# Mutating a minibinder against a Haloferax DUSAM domain protein

The target is a DUSAM domain-containing protein from Haloferax.

Target sequence: MTDAVDLPVRVRDALTAAFGDAREAIRSGDTETARECTEKASRILQHKVPPSPLKEQLKHGLAAVERTVADEPLVASEYLRLMKQLLDE

Starting binder: RSRDERYLAFFARKLVRSIVRERGSLESVERIVRAFYRASGLDDDLSRALALFRRYYLRLARRR

Here is the predicted structure of the unmutated complex.
């Protein structure tokens, strides 16, 4: 278990919701909405999450989602699932 | 190894475990490792990574 960052409940919930909404958009084939959700998550991460291993892991994950969401949406969905799991650890 | 590859390997290991748990295929592992390495600009390391994660998958699938 990596050391978890102690996030305010509102921040954890907002990130979890954004990742879930992105996955739902991907399931529906709505790439534009999925990108909007991950951009929202990126802003929350940048502004509300302190420097930490978790922040860097999520930054790398969001970059990977951006690169795969259009051409490999099931892979992007798996990245998002793992990022949600990181928030629950 | 670069810092980027360490974070990438972290995600890839977790995903391979998840694929095995859900009885997913080796092809899924290969697809995801390619996507992870492509997204991080580590294309030069991809052949080595595929060999590593194929063996990891097979080891986990046998012990599941």
């Amino acid at each position: 278990m990596t050391d978890a960052v102690d996030l305010p409940v509102r921040v954890r919930d907002a990130l979890t919701a954004a990742f879930g909404d992105a996955r739902e958009a991907i399931r529906s084939g709505d790439t534009e909405t999925a990108r909007e959700c991950t951009e929202k998550a990126s802003r929350i991460l940048q502004h509300k999450v302190p420097p930490s291993p978790l922040k860097e892991q999520l930054k790398h994950g969001l970059a990977a989602v951006e690169r795969t969401v259009a051409d490999e949406p099931l892979v992007a969905s798996e990245y998002l699932r793992l990022m949600k799991q990181l928030l629950d650890e | 190894r670069s810092r980027d590859e360490r974070y990438l390997a972290f995600f890839a290991r977790k995903l391979v475990r998840s694929i095995v748990r859900e009885r997913g295929s080796l092809e899924s592992v290969e697809r995801i490792v390619r996507a992870f390495y492509r997204a991080s600009g580590l294309d030069d390391d991809l052949s080595r990574a595929l060999a590593l994660f194929r063996r990891y998958y097979l080891r986990l699938a046998r012990r599941r």

Nothing here was measured: every structure and outcome is a computed prediction.

## Trial 1: Lys14 to Trp

Changing Lys14 to Trp in the binder's first helix scores below the starting design. Lysine lies against target Leu86 and forms a salt bridge with target Glu89. Tryptophan cannot supply that charge, which may be why the variant has no reliable placement on the target.

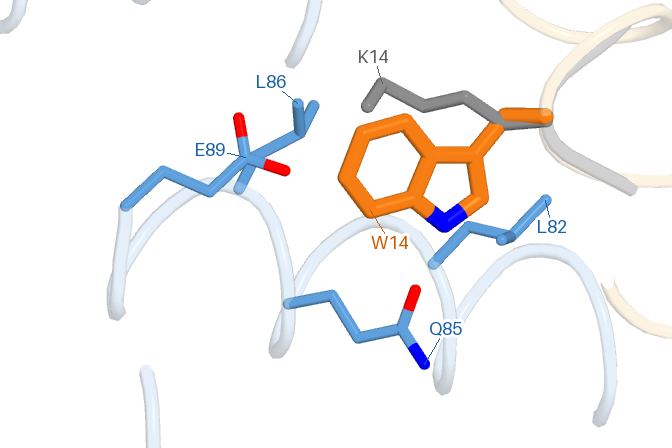
Lys14 to Trp, overlaid on the earlier pose near target Leu86 and Glu89, with the old side chain gray, the new one orange and target residues blue. These views use one predicted model apiece and draw its polar contacts as dashes; only those that persist from model to model count as bonds in the text.

## Trial 2: Leu15 to Ala

Leu15 to Ala scores far above the start and becomes the best design so far. Leucine only grazes target Glu78, Arg81 and Leu82, and alanine still brushes Glu78 and Leu82. Binder Ile32 now meets target Glu78, while binder Phe11 loses target Leu86. Trimming may let the helices settle differently, though these small shifts hardly explain such a large gain.

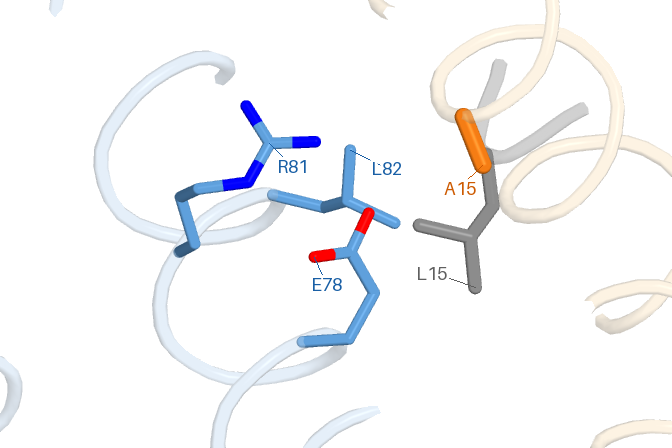
Leu15 to Ala beside target Glu78, Arg81 and Leu82.

## Trial 3: Lys14 to Arg

With Lys14 to Arg, the design scores about level, so lysine stays. Arginine preserves the contacts with target Leu86 and Glu89 and adds a hydrogen bond to target Gln85, while binder Phe11 regains Leu86. Either long, positive side chain seems to serve.

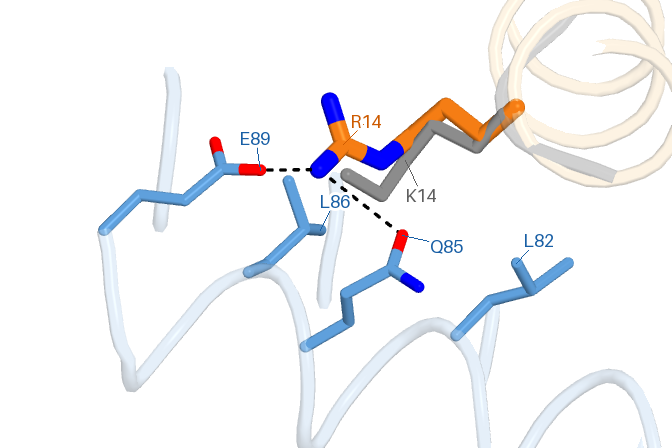
Lys14 to Arg near target Gln85, Leu86 and Glu89.

## Trial 4: Phe11 to Lys

Phe11 to Lys scores far below the best design so far. The first-helix ring had nestled among target Gln57, Gly61, Tyr79, Leu82 and Met83, and with lysine no dependable pose emerges. Burying a charge in this largely nonpolar patch is probably costly.

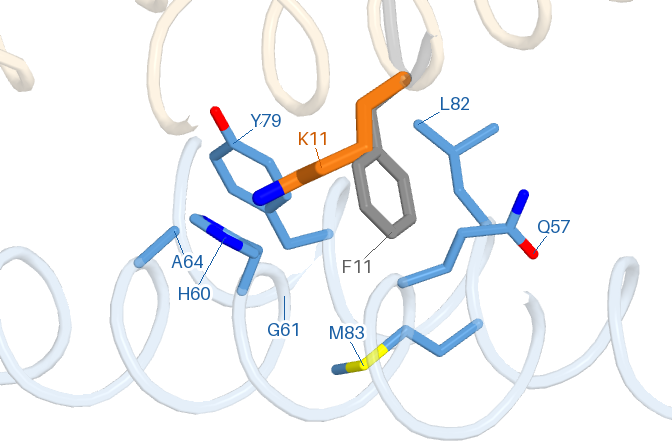
Phe11 to Lys, overlaid on the earlier pose near target Gln57, Tyr79, Leu82 and Met83.

## Trial 5: Ala15 to Leu, Val20 to Ala, Phe53 to Leu

Together, Ala15 to Leu, Val20 to Ala and Phe53 to Leu score far below the best design so far, and the pose becomes uncertain. The first undoes the earlier trim. Binder Val20 and third-helix Phe53 have no consistent target contact, so shrinking them might disturb the binder's own fold. The mutations' shares cannot be separated.

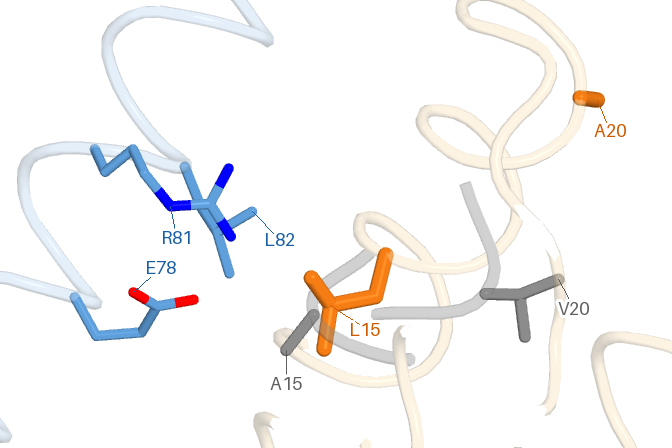
Ala15 to Leu and Val20 to Ala, with target Glu78, Arg81 and Leu82.

## Trial 6: Asp4 to Gln, Phe11 to Val, Phe36 to Leu

The variant with Asp4 to Gln, Phe11 to Val and Phe36 to Leu scores far below the best design so far and finds no convincing pose. Binder Asp4 merely skims target His60, but second-helix Phe36 covers target Val75, Glu78, Tyr79 and Leu82, next to Phe11's patch. Replacing both rings with smaller side chains plausibly leaves this surface underfilled.

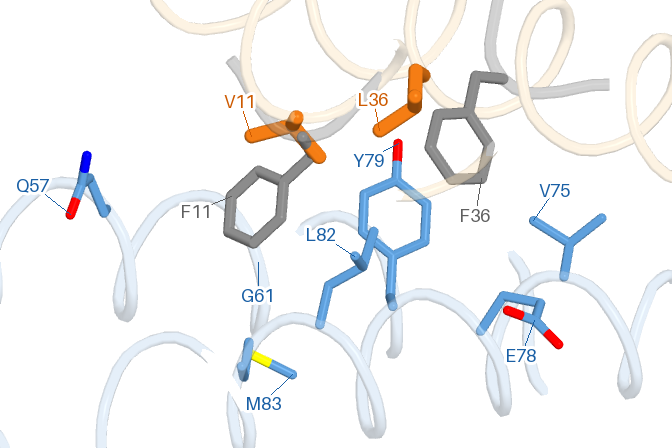
Phe11 to Val and Phe36 to Leu near target Val75, Tyr79, Leu82 and Met83.

## Trial 7: Tyr7 to Lys, Lys14 to Leu

Pairing Tyr7 to Lys with Lys14 to Leu scores below the best design so far. Tyrosine rests on target Glu56, Gln57 and His60; lysine keeps His60 and forms a salt bridge with Glu56, but gives up Gln57. Binder Leu14 retains target Leu86 without the bridge to Glu89. Either loss could outweigh the new charge pair.

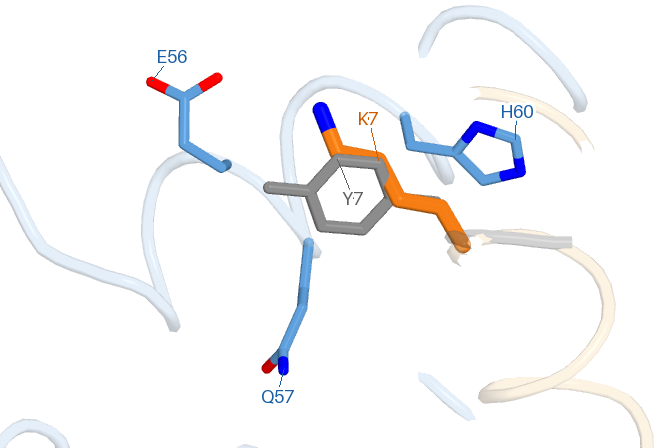
Tyr7 to Lys beside target Glu56, Gln57 and His60.

## Trial 8: Phe11 to Trp, Lys14 to Arg

Phe11 to Trp with Lys14 to Arg scores above the best design so far, and both carry forward. Tryptophan keeps phenylalanine's contacts and also reaches target Leu86, while arginine preserves the salt bridge to target Glu89. Since arginine alone made little difference, the larger ring probably drives the gain by filling the patch more completely.

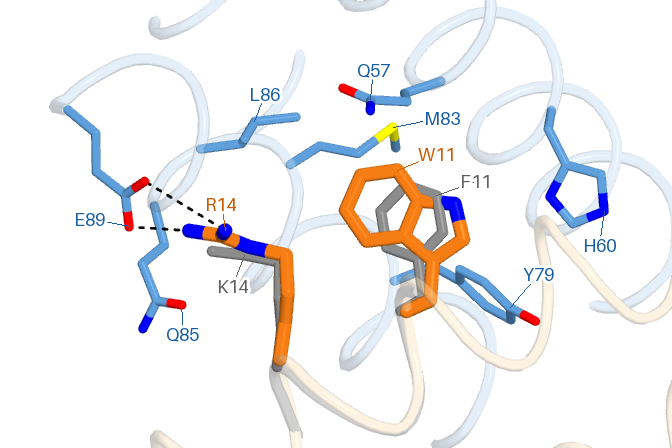
Phe11 to Trp and Lys14 to Arg near target Tyr79, Met83, Leu86 and Glu89.

## Trial 9: Tyr7 to Leu, Leu8 to Ala, Ile32 to Leu

Adding Tyr7 to Leu, Leu8 to Ala and Ile32 to Leu scores above the best design so far, and all three are kept. Each touches less of the target: Leu7 holds Gln57 and His60 but releases Glu56, Ala8 no longer grazes Tyr79, and second-helix Leu32 only brushes Glu78.

Binder Trp11, however, trades target Gly61 for Leu58 and His60, and hydrogen-bonds to the backbone of Gln57. Binder Arg14 leaves target Leu86. Smaller neighbors may let the tryptophan seat better, though no single mutation can be credited.

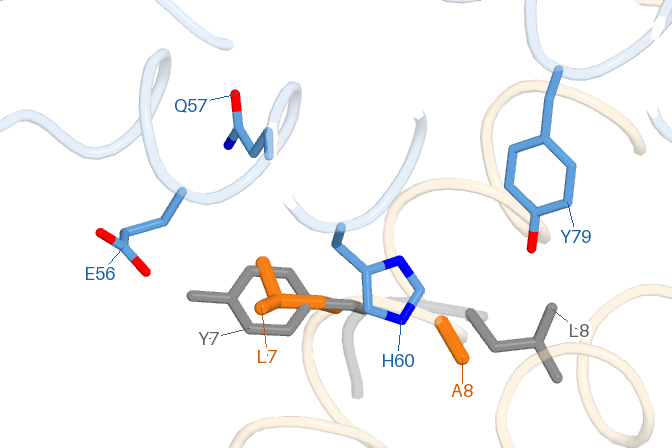
Tyr7 to Leu and Leu8 to Ala near target Glu56, Gln57, His60 and Tyr79.

## Trial 10: Ile19 to Leu, Ala35 to Arg, Leu58 to Ala

Combining binder Ile19 to Leu, Ala35 to Arg and Leu58 to Ala scores far below the best design so far. On the second helix, position 35 exchanges its nonpolar contact with target Val75 for a salt bridge to target Glu72. Binder Leu19 begins to graze target Glu78 and Arg81, and binder position 58 stays off the interface. These contacts do not explain the size of the drop.

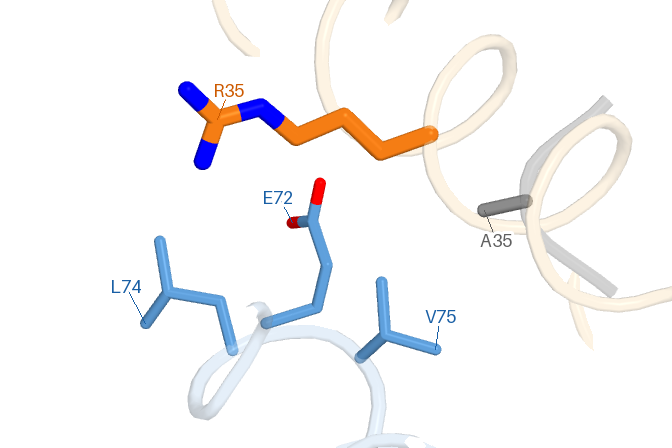
Ala35 to Arg near target Glu72, Leu74 and Val75.

## Trial 11: Ile19 to Leu, Ala35 to Arg

Ile19 to Leu and Ala35 to Arg also score far below the best design so far, so the third mutation was not needed for the drop. Both residues make the same contacts as in trial 10. Binder Trp11 shifts from target Leu58 to Gly61, and binder Asp4 replaces Ser40 in hydrogen-bonding to target His60, suggesting a less favorable seating.

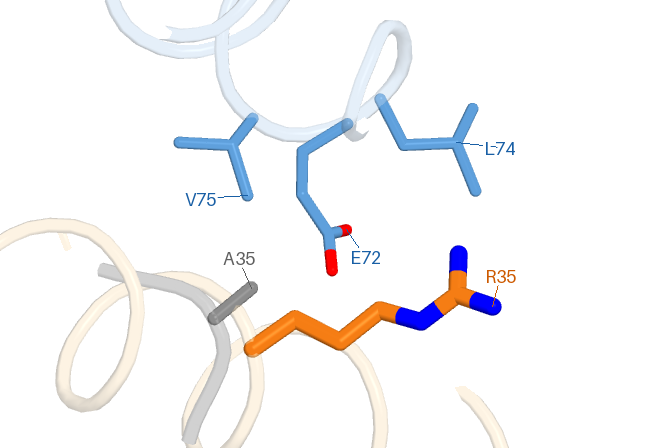
Ala35 to Arg near target Glu72 and Val75, with the old binder overlaid on the new pose.

## Trial 12: Arg3 to Met, Phe36 to Leu, Ala39 to Val

With Arg3 to Met, Phe36 to Leu and Ala39 to Val, the design scores far below the best so far. Methionine drops the salt bridge to target Glu56. Binder Leu36 touches target His60 and Tyr79 but abandons Val75, Glu78 and Leu82. Binder Val39 keeps the backbone hydrogen bond to target Arg67 and presses against it and Ala64. The lost ring is a plausible cause, though it is not tested alone.

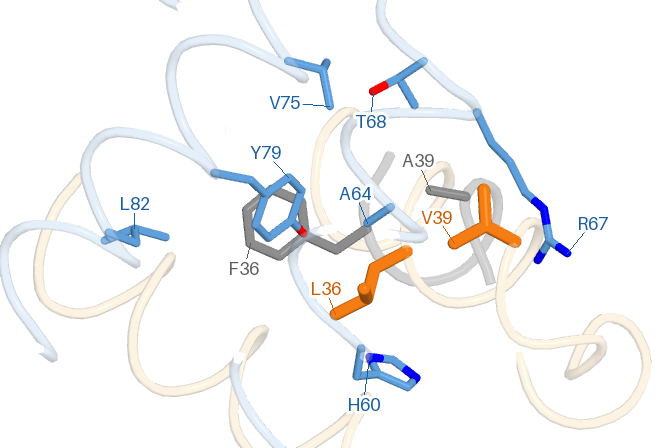
Phe36 to Leu and Ala39 to Val near target His60, Ala64, Arg67 and Tyr79.

## Trial 13: Ile19 to Leu, Ser40 to Ala

Ile19 to Leu plus Ser40 to Ala scores below the best design so far. Without serine's hydroxyl, this second-helix position loses its hydrogen bond to target His60. Binder Leu19 makes no lasting target contact, so any harm from it may come through the binder's internal packing.

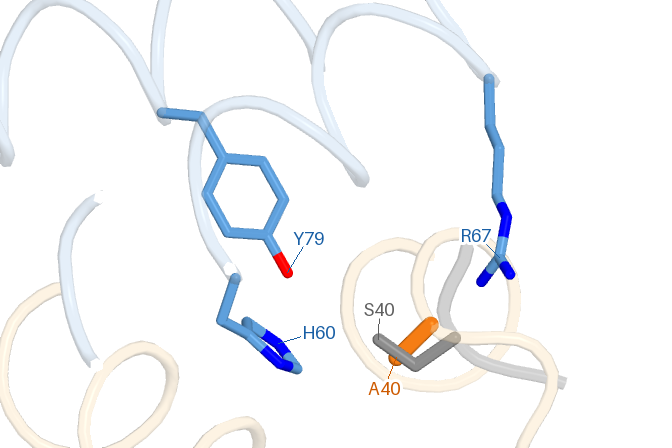
Ser40 to Ala near target His60, Arg67 and Tyr79.

## Trial 14: Ala12 to Gly, Ala35 to Arg

Ala12 to Gly with Ala35 to Arg scores below the best design so far. Arginine again swaps target Val75 for Glu72, while binder Trp11 loses target Leu58 and binder Ser40 loses target His60. Position 12 has no regular target contact, but flexible glycine could loosen the helix carrying Trp11.

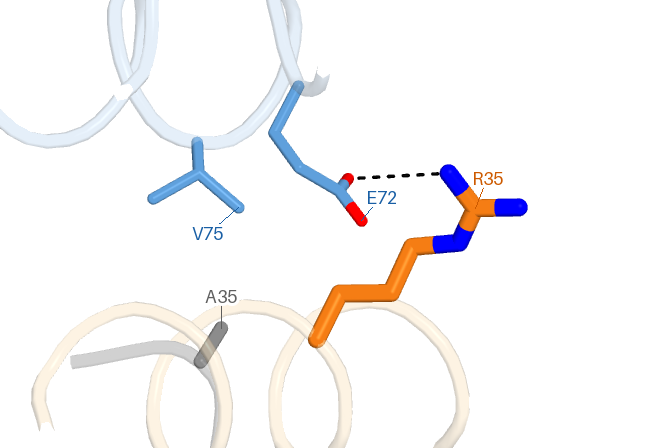
Ala35 to Arg beside target Glu72 and Val75.

## Trial 15: Arg1 to Met, Leu7 to Tyr, Ala15 to Leu

Making Arg1 to Met, Leu7 to Tyr and Ala15 to Leu scores about even with the best design so far, which stands. Binder position 1 stays clear of the target. Tyr7 regains target Glu56 as binder Arg3 loses its bridge there, and binder Leu15 settles on target Leu82. Alanine's earlier advantage at position 15 apparently depends on the surrounding sequence.

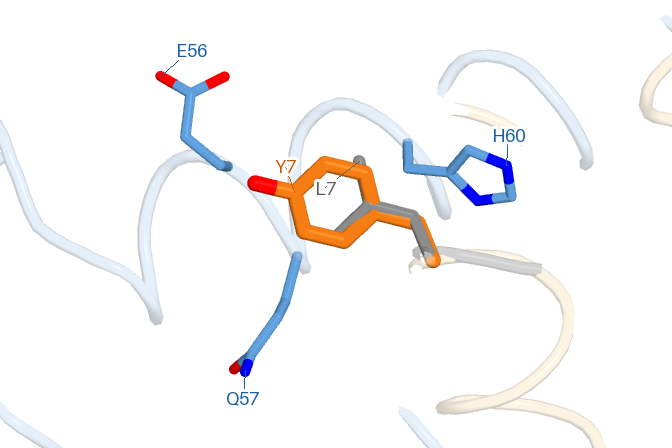
Leu7 to Tyr beside target Glu56, Gln57 and His60.

## Trial 16: Ala35 to Arg

Alone, Ala35 to Arg scores about the same as the best design so far and is not adopted. It bridges to target Glu72 while keeping target Val75. The earlier drops therefore seem to need its partners, Leu19 or Gly12, acting alone or together with it.

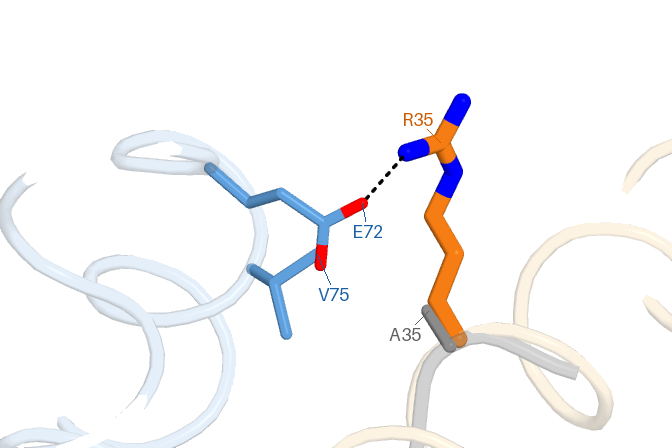
Ala35 to Arg with target Glu72 and Val75.

## Trial 17: Glu22 to Asp, Ala35 to Arg

Glu22 to Asp alongside Ala35 to Arg scores level with the best design so far, and neither is kept. Binder position 22 remains off the interface, and arginine touches target Val75 without the Glu72 bridge. That bridge appears to contribute little.

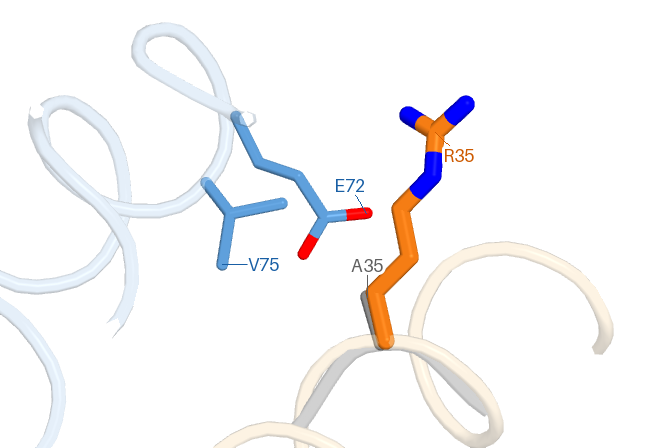
Ala35 to Arg near target Glu72 and Val75.

## Trial 18: Glu22 to Asp

By itself, Glu22 to Asp scores much like the best design so far, so glutamate stays. This first-helix mutation shortens the side chain and preserves its charge, and neither version consistently reaches the target.

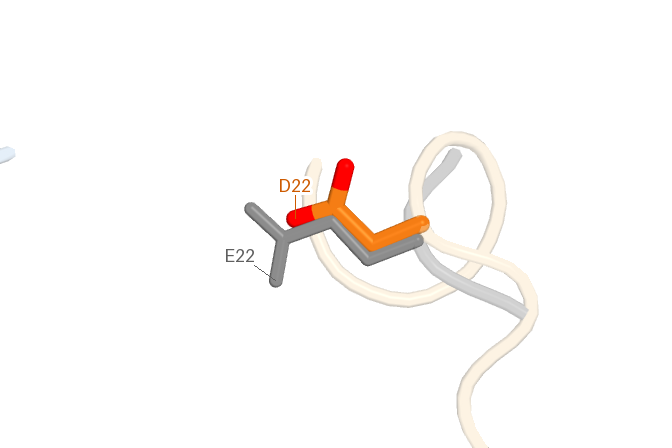
Glu22 to Asp, with no target residue close enough to draw.

## Trial 19: Arg3 to His, Ala8 to Asn

Arg3 to His with Ala8 to Asn scores on a par with the best design so far and is not retained. Histidine gives up the salt bridge to target Glu56 but removes a like charge near target Lys59. Asparagine leans on target His60 and hydrogen-bonds to target Tyr79. Gains and losses may simply cancel.

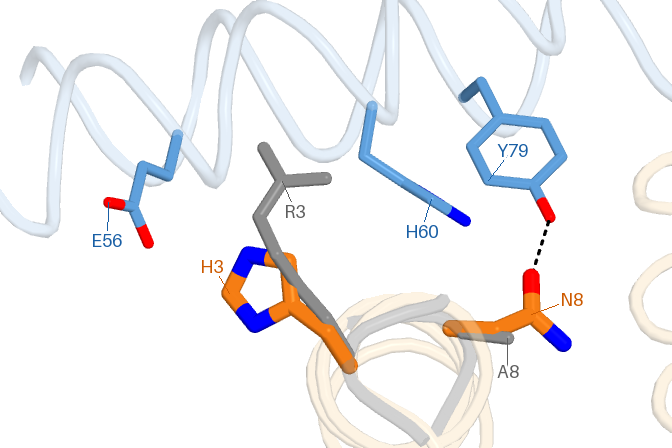
Ala8 to Asn and Arg3 to His near target Glu56, His60 and Tyr79.

## The final design

The best design overall comes from trial 9 and scores far above the start, with a confidently predicted interface. It carries Tyr7 to Leu, Leu8 to Ala, Phe11 to Trp, Lys14 to Arg, Leu15 to Ala and Ile32 to Leu.

Final binder: RSRDERLAAFWARRAVRSIVRERGSLESVERLVRAFYRASGLDDDLSRALALFRRYYLRLARRR

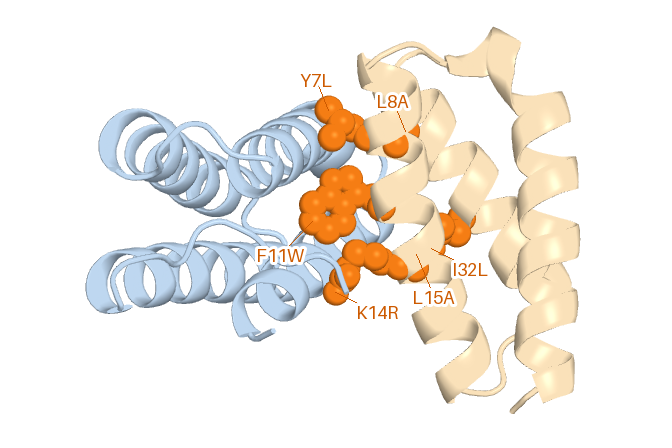
The final complex, with the target pale blue, the binder pale orange and side chains that differ from the start as orange spheres.

## What this target wants

The predictions favor two aromatic anchors on the binder. Tryptophan at position 11 fills the patch around target Leu58, Tyr79, Leu82, Met83 and Leu86, and phenylalanine at 36 covers target Val75, Glu78, Tyr79 and Leu82. Around them, binder Leu7 and Phe10 meet target Gln57, Ser18 hydrogen-bonds to target Arg81, and Ala39's backbone holds target Arg67.

They also favor a long, positive side chain at binder position 14 facing target Glu89, and probably serine at 40 for target His60. Alanine suits positions 8 and 15, though larger residues fit in some combinations.

The predictions argue against a charge at binder position 11, smaller anchors, or an uncharged residue at 14. Leucine at 19 and glycine at 12 are suspect too, although neither was tried alone. Extra polar contacts at the rim bring no clear predicted gain.